Side-chain choices in a minibinder for an HK97 gp10 family phage protein

How can a small protein cover a surface that mixes oily side chains, charged groups and a strand with backbone hydrogen bonds to offer? That is the problem posed by this HK97 gp10 family phage protein from Acinetobacter. All structures and binding effects here are computed from modelled interfaces, not measured.

The target sequence is: MAWKGKKPSDFAIMVKQDGEKLIQDIGMDLIQGVVVGTPVDKGTARGNWIASNTPDLKYDLKEQDKSGQGTINKTFVFFSQNAKLGSLIYLQNNLPYIERLENGWSDQAPQGMVSTSMNMIKQKYGG

The starting binder, with 69 residues, two strands and two helices, is: NYLELEKREGLDEAGRRRTIIIRPHKSEEAALEWMIRTFKSKYPNASRELTEAAVAELRKIAAEYWKGR

Co-folded model of the target and the binder:
């Protein structure tokens, strides 16, 4: 059948692209909430958030990012290049003390920066 | 329904600390259902013939993703 205008495959691609955009938007909002919500002193905890498809064990105590902006920008680039339907995406922090921070060790994140950010995402995107 | 977020704490079996896993869909069927709903919402005036053909293309997309995992 010859289609006038957009073909069925064109419509399907547009729906796929909408899904990929949604993943990117959720990922970018999540990253910003997590990094900005992370307790800051020298910025080591903020600087050690890493987005990847292939998680590892690495962290770097010399990586410091007080504002978190460099970390956010780096992970935005990752999501813009790698957000696809079906992808498994990890946002990790391998610092030995990161769980203590998430559990309210610092007054800056008494409810945990990850839990707080995930709740905000669920409210905004219906998850 | 579109996205599954999972917080993990502590070490996994490989000794990695995890905080968040982002999964777009639980299954190939869930992905397809989401895309079909999205197509119908986005194009409510699409003919039956166009809808059926677009759904066939969406099925190929969903299958391709889950085979590639």

Each mutant is made from the best binder so far, called the parent, and compared with it.

Binder E9 lies near the like-charged target E99 and E102, while binder F39 rests on target F11 and V15. Would E9→T + F39→I compromise the binder's hold? Yes, the prediction is worse, and the parent stays. The mutant cannot be placed reliably on the target, so contacts offer no explanation and neither change can be singled out.

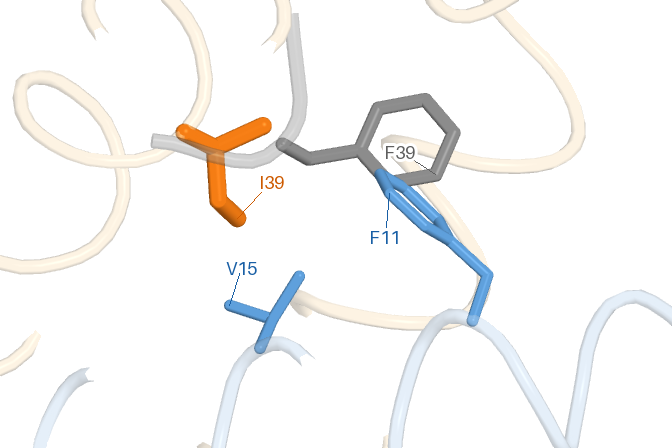
Binder F39→I beside target F11 and V15, with the old side chain gray, the new one orange and target residues blue. Dashes in these pictures mark polar contacts in a single prediction; a bond that most other predictions lack is treated as absent in the text.

Binder R18, on the second strand, only grazes target P55 and Q92. After R18→L, does the binder attach better? Yes, far better in the model, and this becomes the parent. Leucine nestles against target W49, I98, E102 and V114, and its backbone hydrogen-bonds to that of target N93. This largely nonpolar pocket probably accepts leucine more readily than a charge that is costly to bury.

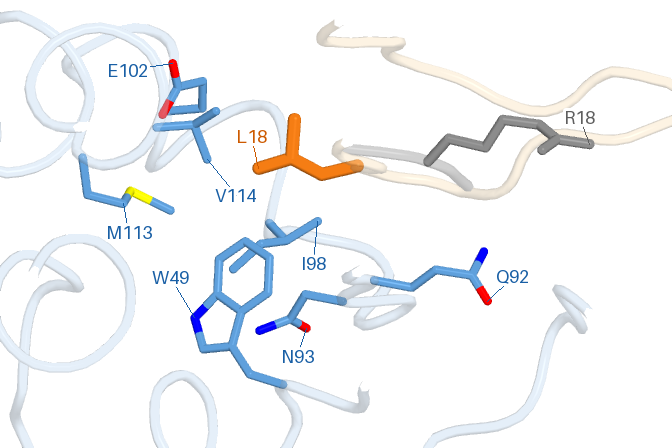
Binder R18→L with target W49, N93, I98, E102 and V114.

On the second helix, binder A54 scarcely reaches target P8 and A12, and binder W66 lies on target G86. True or false: A54→V + W66→F would boost affinity? True, predicted affinity rises, and both changes carry forward. Valine meets target P8 and F11, while phenylalanine keeps the G86 contact. Valine may fill a hydrophobic gap, but the credit belongs to the pair.

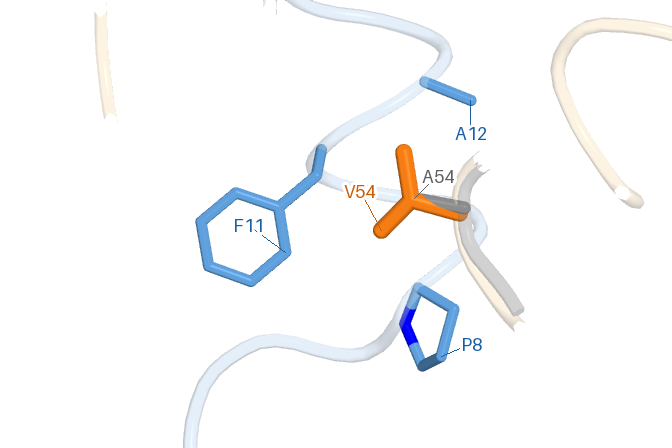
Binder A54→V with target P8, F11 and A12.

Binder H25, in the loop after the second strand, just brushes target L85. Would H25→F help or hurt? It is predicted to help, and joins the parent. The new ring contacts target G19, L22, I23 and L85, an oily patch that probably suits it better than polar histidine.

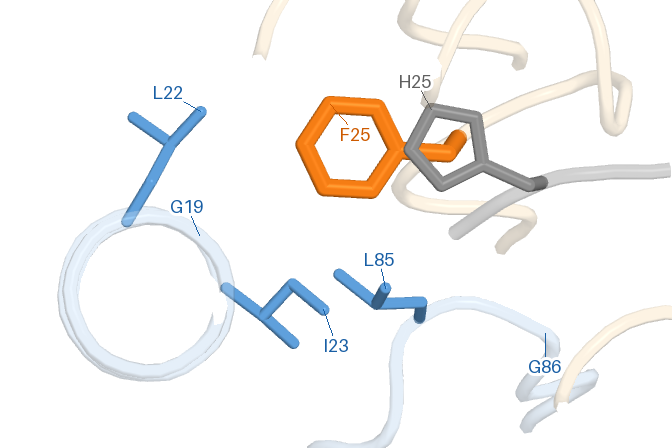
Binder H25→F with target G19, L22, I23 and L85.

Binder T38, on the first helix, touches target V15. After T38→Y, how well does the mutant bind? About as well as before, the model suggests, so threonine stays. Tyrosine keeps that contact and hydrogen-bonds to target D18, but packing lost elsewhere may offset the gain.

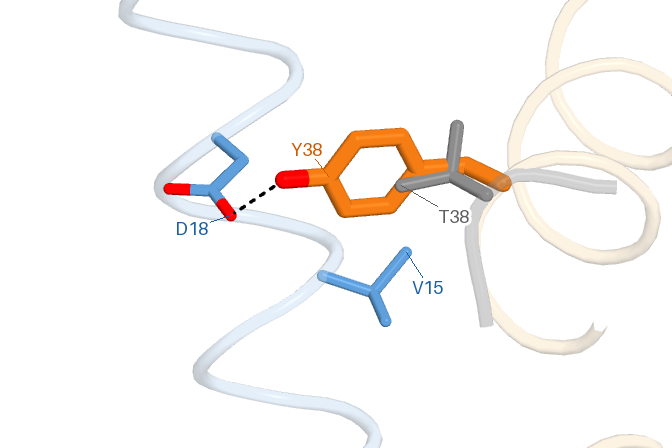
Binder T38→Y with target V15 and D18.

Binder I22 contacts target L30 and F79 and pairs with the I89 backbone. Binder Y65 hydrogen-bonds to target K16 and touches K84 and L85. Would I22→L + Y65→E loosen the hold? Unlikely: the computed hold is similar, and neither is kept. Leucine preserves the pairing but shifts to target I26, while glutamate forms a salt bridge with target K16. Gains and losses may balance.

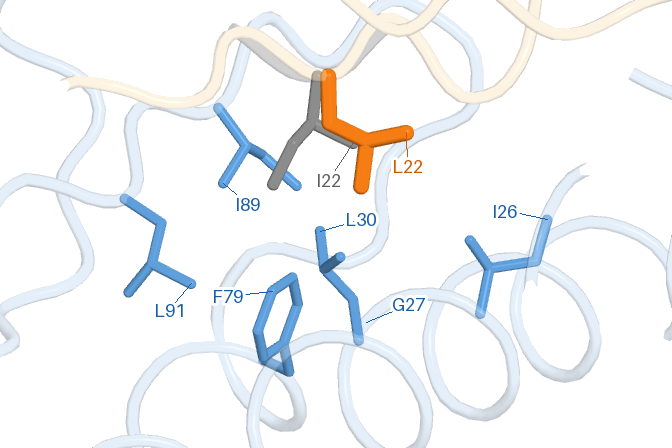
Binder I22→L with target I26, L30, F79 and I89.

Binder F25 sits among target G19, L22, I23 and L85. Does F25→Y improve attachment? No, it is predicted to attach less well, so phenylalanine remains. Tyrosine retains only target I23 and L85. Its hydroxyl probably fits poorly in these nonpolar surroundings.

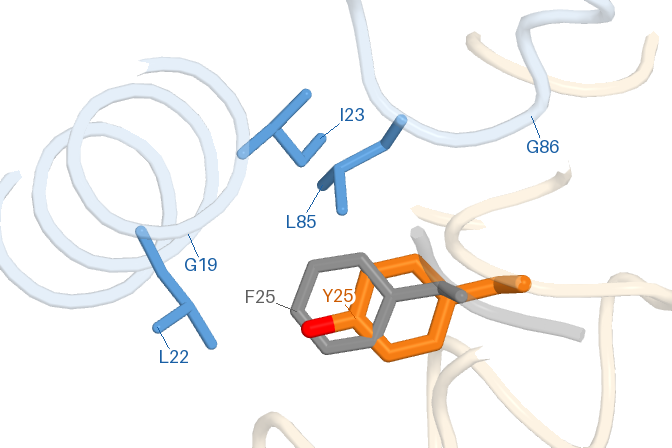
Binder F25→Y with target G19, L22, I23 and L85.

Binder L50, on the second helix, leans on target W3, P8 and F11. True or false: L50→A would raise affinity? False, modelled affinity stays level, and the parent stands. Alanine hardly reaches target W3, and the contacts do not explain why losing this packing costs so little.

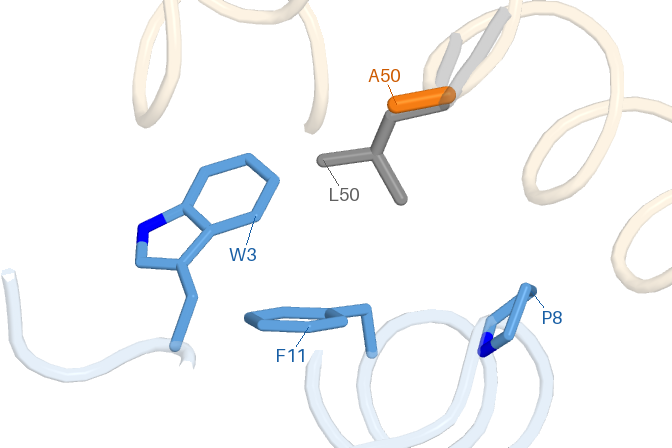
Binder L50→A with target W3, P8 and F11.

The backbone of binder G10 hydrogen-bonds to target E99, and binder M35 touches target V15, K16 and L85. Would G10→Y + M35→I help or hurt? Neither, by prediction, and both are dropped. Tyrosine merely skims target E99 and isoleucine keeps only V15. New contacts elsewhere, including a hydrogen bond from binder T19 to target Q92, may compensate.

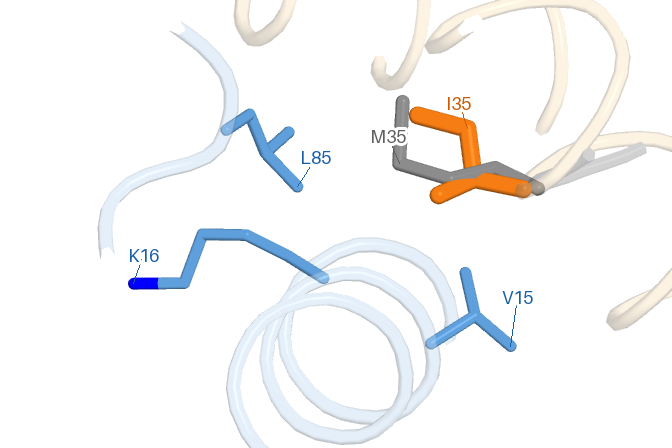
Binder M35→I with target V15, K16 and L85.

Binder L18 occupies the pocket of target W49, I98, E102 and V114. How well does L18→F bind? Predicted binding is much the same, so leucine stays. Phenylalanine keeps those neighbours and the backbone bond to target N93, suggesting that the pocket accepts more than one hydrophobic shape.

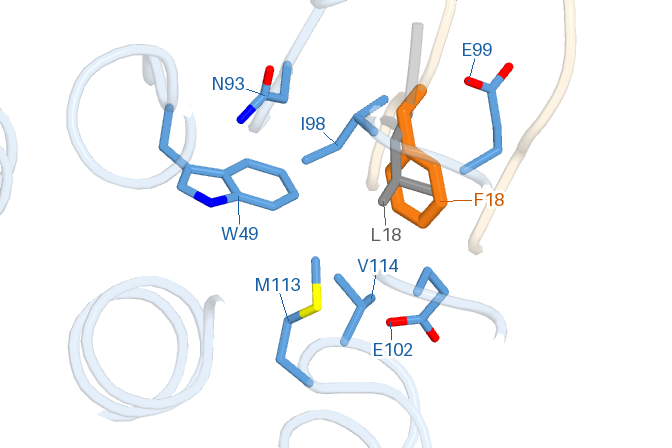
Binder L18→F with target W49, N93, I98, E102 and V114.

Binder K42, on the first helix, forms a salt bridge with target D18. Would K42→Q weaken the hold? Unlikely: little difference is expected, and the parent is retained. Glutamine makes no lasting contact, so the bridge may be worth little, as is common where water competes for charges.

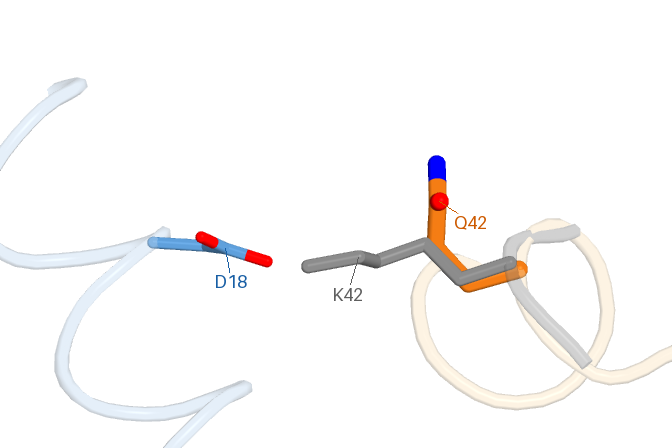
Binder K42→Q with target D18.

Binder I22 reaches from the second strand to target L30 and F79. Does I22→L alone improve attachment? No, it is modelled about as before, and isoleucine stays. Leucine touches target I26 and F79 and still pairs with I89, so either isomer seems adequate.

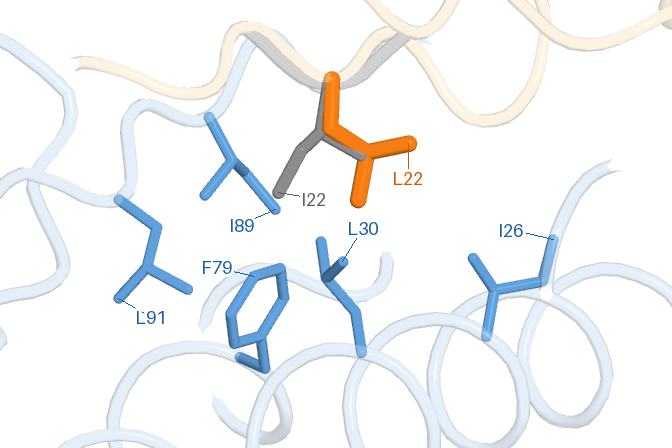
Binder I22→L with target I26, L30, F79, I89 and L91.

In the binder's loops, Y2 touches target L22 and Y125 and hydrogen-bonds to the latter's backbone, while binder E13 has no regular partner. True or false: Y2→F + E13→S would boost affinity? False, computed affinity is level, and neither is adopted. Phenylalanine keeps only target L22 and serine stays unengaged, suggesting that the tyrosine's hydrogen bond is dispensable here.

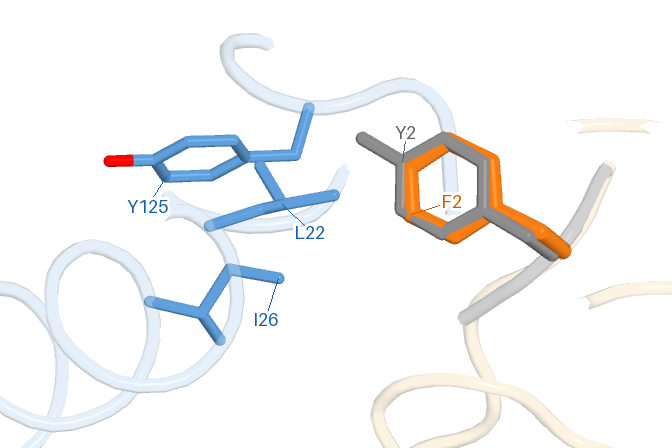
Binder Y2→F with target L22, I26 and Y125.

Binder F39, on the first helix, covers target F11 and V15. Would F39→V help or hurt? Neither, really, in the model, so the parent stays. Valine loses target F11 but keeps V15. Since a smaller branched residue is tolerated, losing the ring seems insufficient to explain the earlier E9→T + F39→I result.

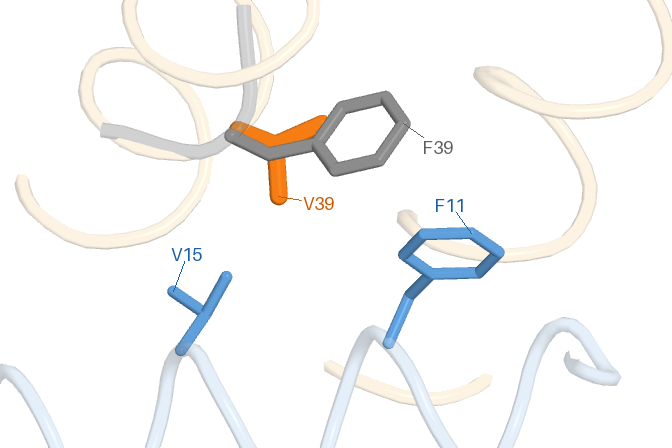
Binder F39→V with target F11 and V15.

Binder E9, on the first strand, lies against target E99 and now hydrogen-bonds to target N103. After E9→S, how well does the mutant bind? About equally well by prediction, and glutamate remains. Serine still touches target E99, and relief from charge repulsion may cancel the lost hydrogen bond.

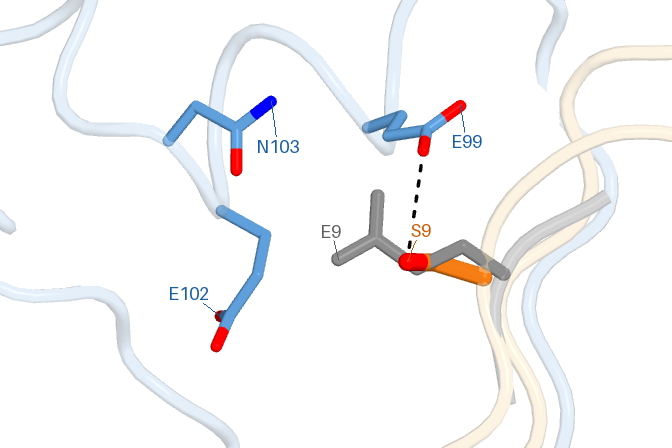
Binder E9→S with target E99, E102 and N103.

Binder L18 contacts target W49, I98, E102 and V114, while binder F66 rests on target L85 and G86. Would L18→E + F66→S compromise the hold? Yes, the predicted hold weakens, and both are rejected. Glutamate keeps the backbone pairing but loses target W49 and V114, and serine loses touch with the target. A charge in an oily pocket beside target E102 is plausibly costly, though either change could contribute.

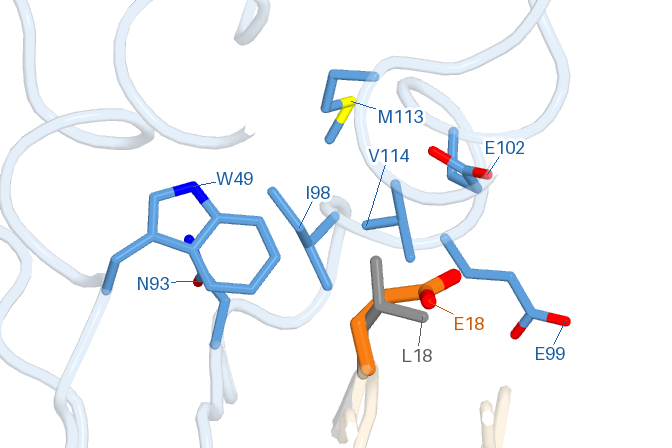
Binder L18→E with target W49, N93, I98, E102 and V114.

Binder K7, on the first strand, forms a salt bridge with target E102, hydrogen-bonds to S115 and lies along V114 and M118. Does K7→Q attach better? No, modelled attachment is about the same, and lysine stays. Glutamine hydrogen-bonds to target E102 and still touches V114 and M118, which apparently suffices.

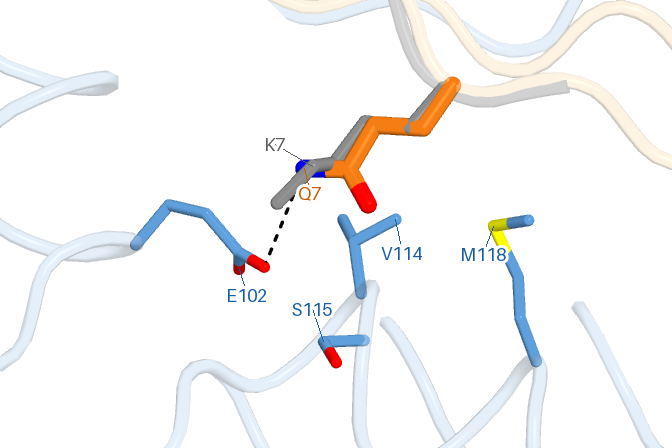
Binder K7→Q with target E102, V114, S115 and M118.

The best design carries R18→L + H25→F + A54→V + W66→F and is predicted to bind far better than the start, with a confidently modelled interface. Its sequence is: NYLELEKREGLDEAGRRLTIIIRPFKSEEAALEWMIRTFKSKYPNASRELTEAVVAELRKIAAEYFKGR

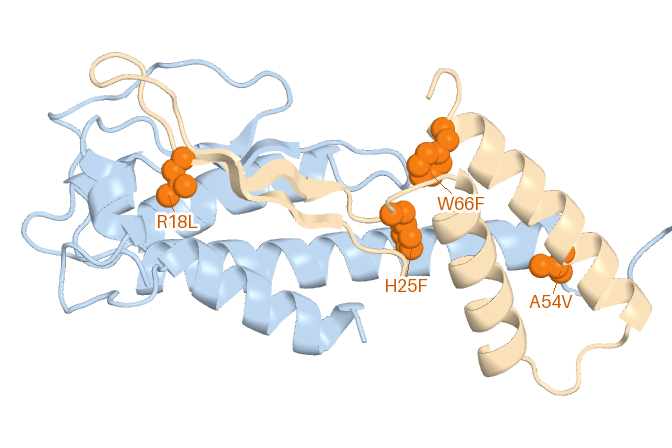
The final complex, with the target pale blue, the binder pale orange and side chains that differ from the start as orange spheres.

What, then, does this target want? The predictions favor a binder strand whose positions 18, 20 and 22 pair with the backbone of target N93, L91 and I89 while presenting hydrophobic side chains. The clearest preferences are leucine or phenylalanine at binder position 18, against target W49, I98 and V114, and phenylalanine at binder position 25, against target L22, I23 and L85. Binder V54 and F66 are favored as a pair, and position 22 accepts isoleucine or leucine.

The predictions are largely indifferent to the salt bridges from binder positions 7 and 42, and tolerate valine at 39 or alanine at 50, each taken alone. They argue against a charged side chain at 18, and against histidine or tyrosine at 25, where a fully nonpolar ring is favored.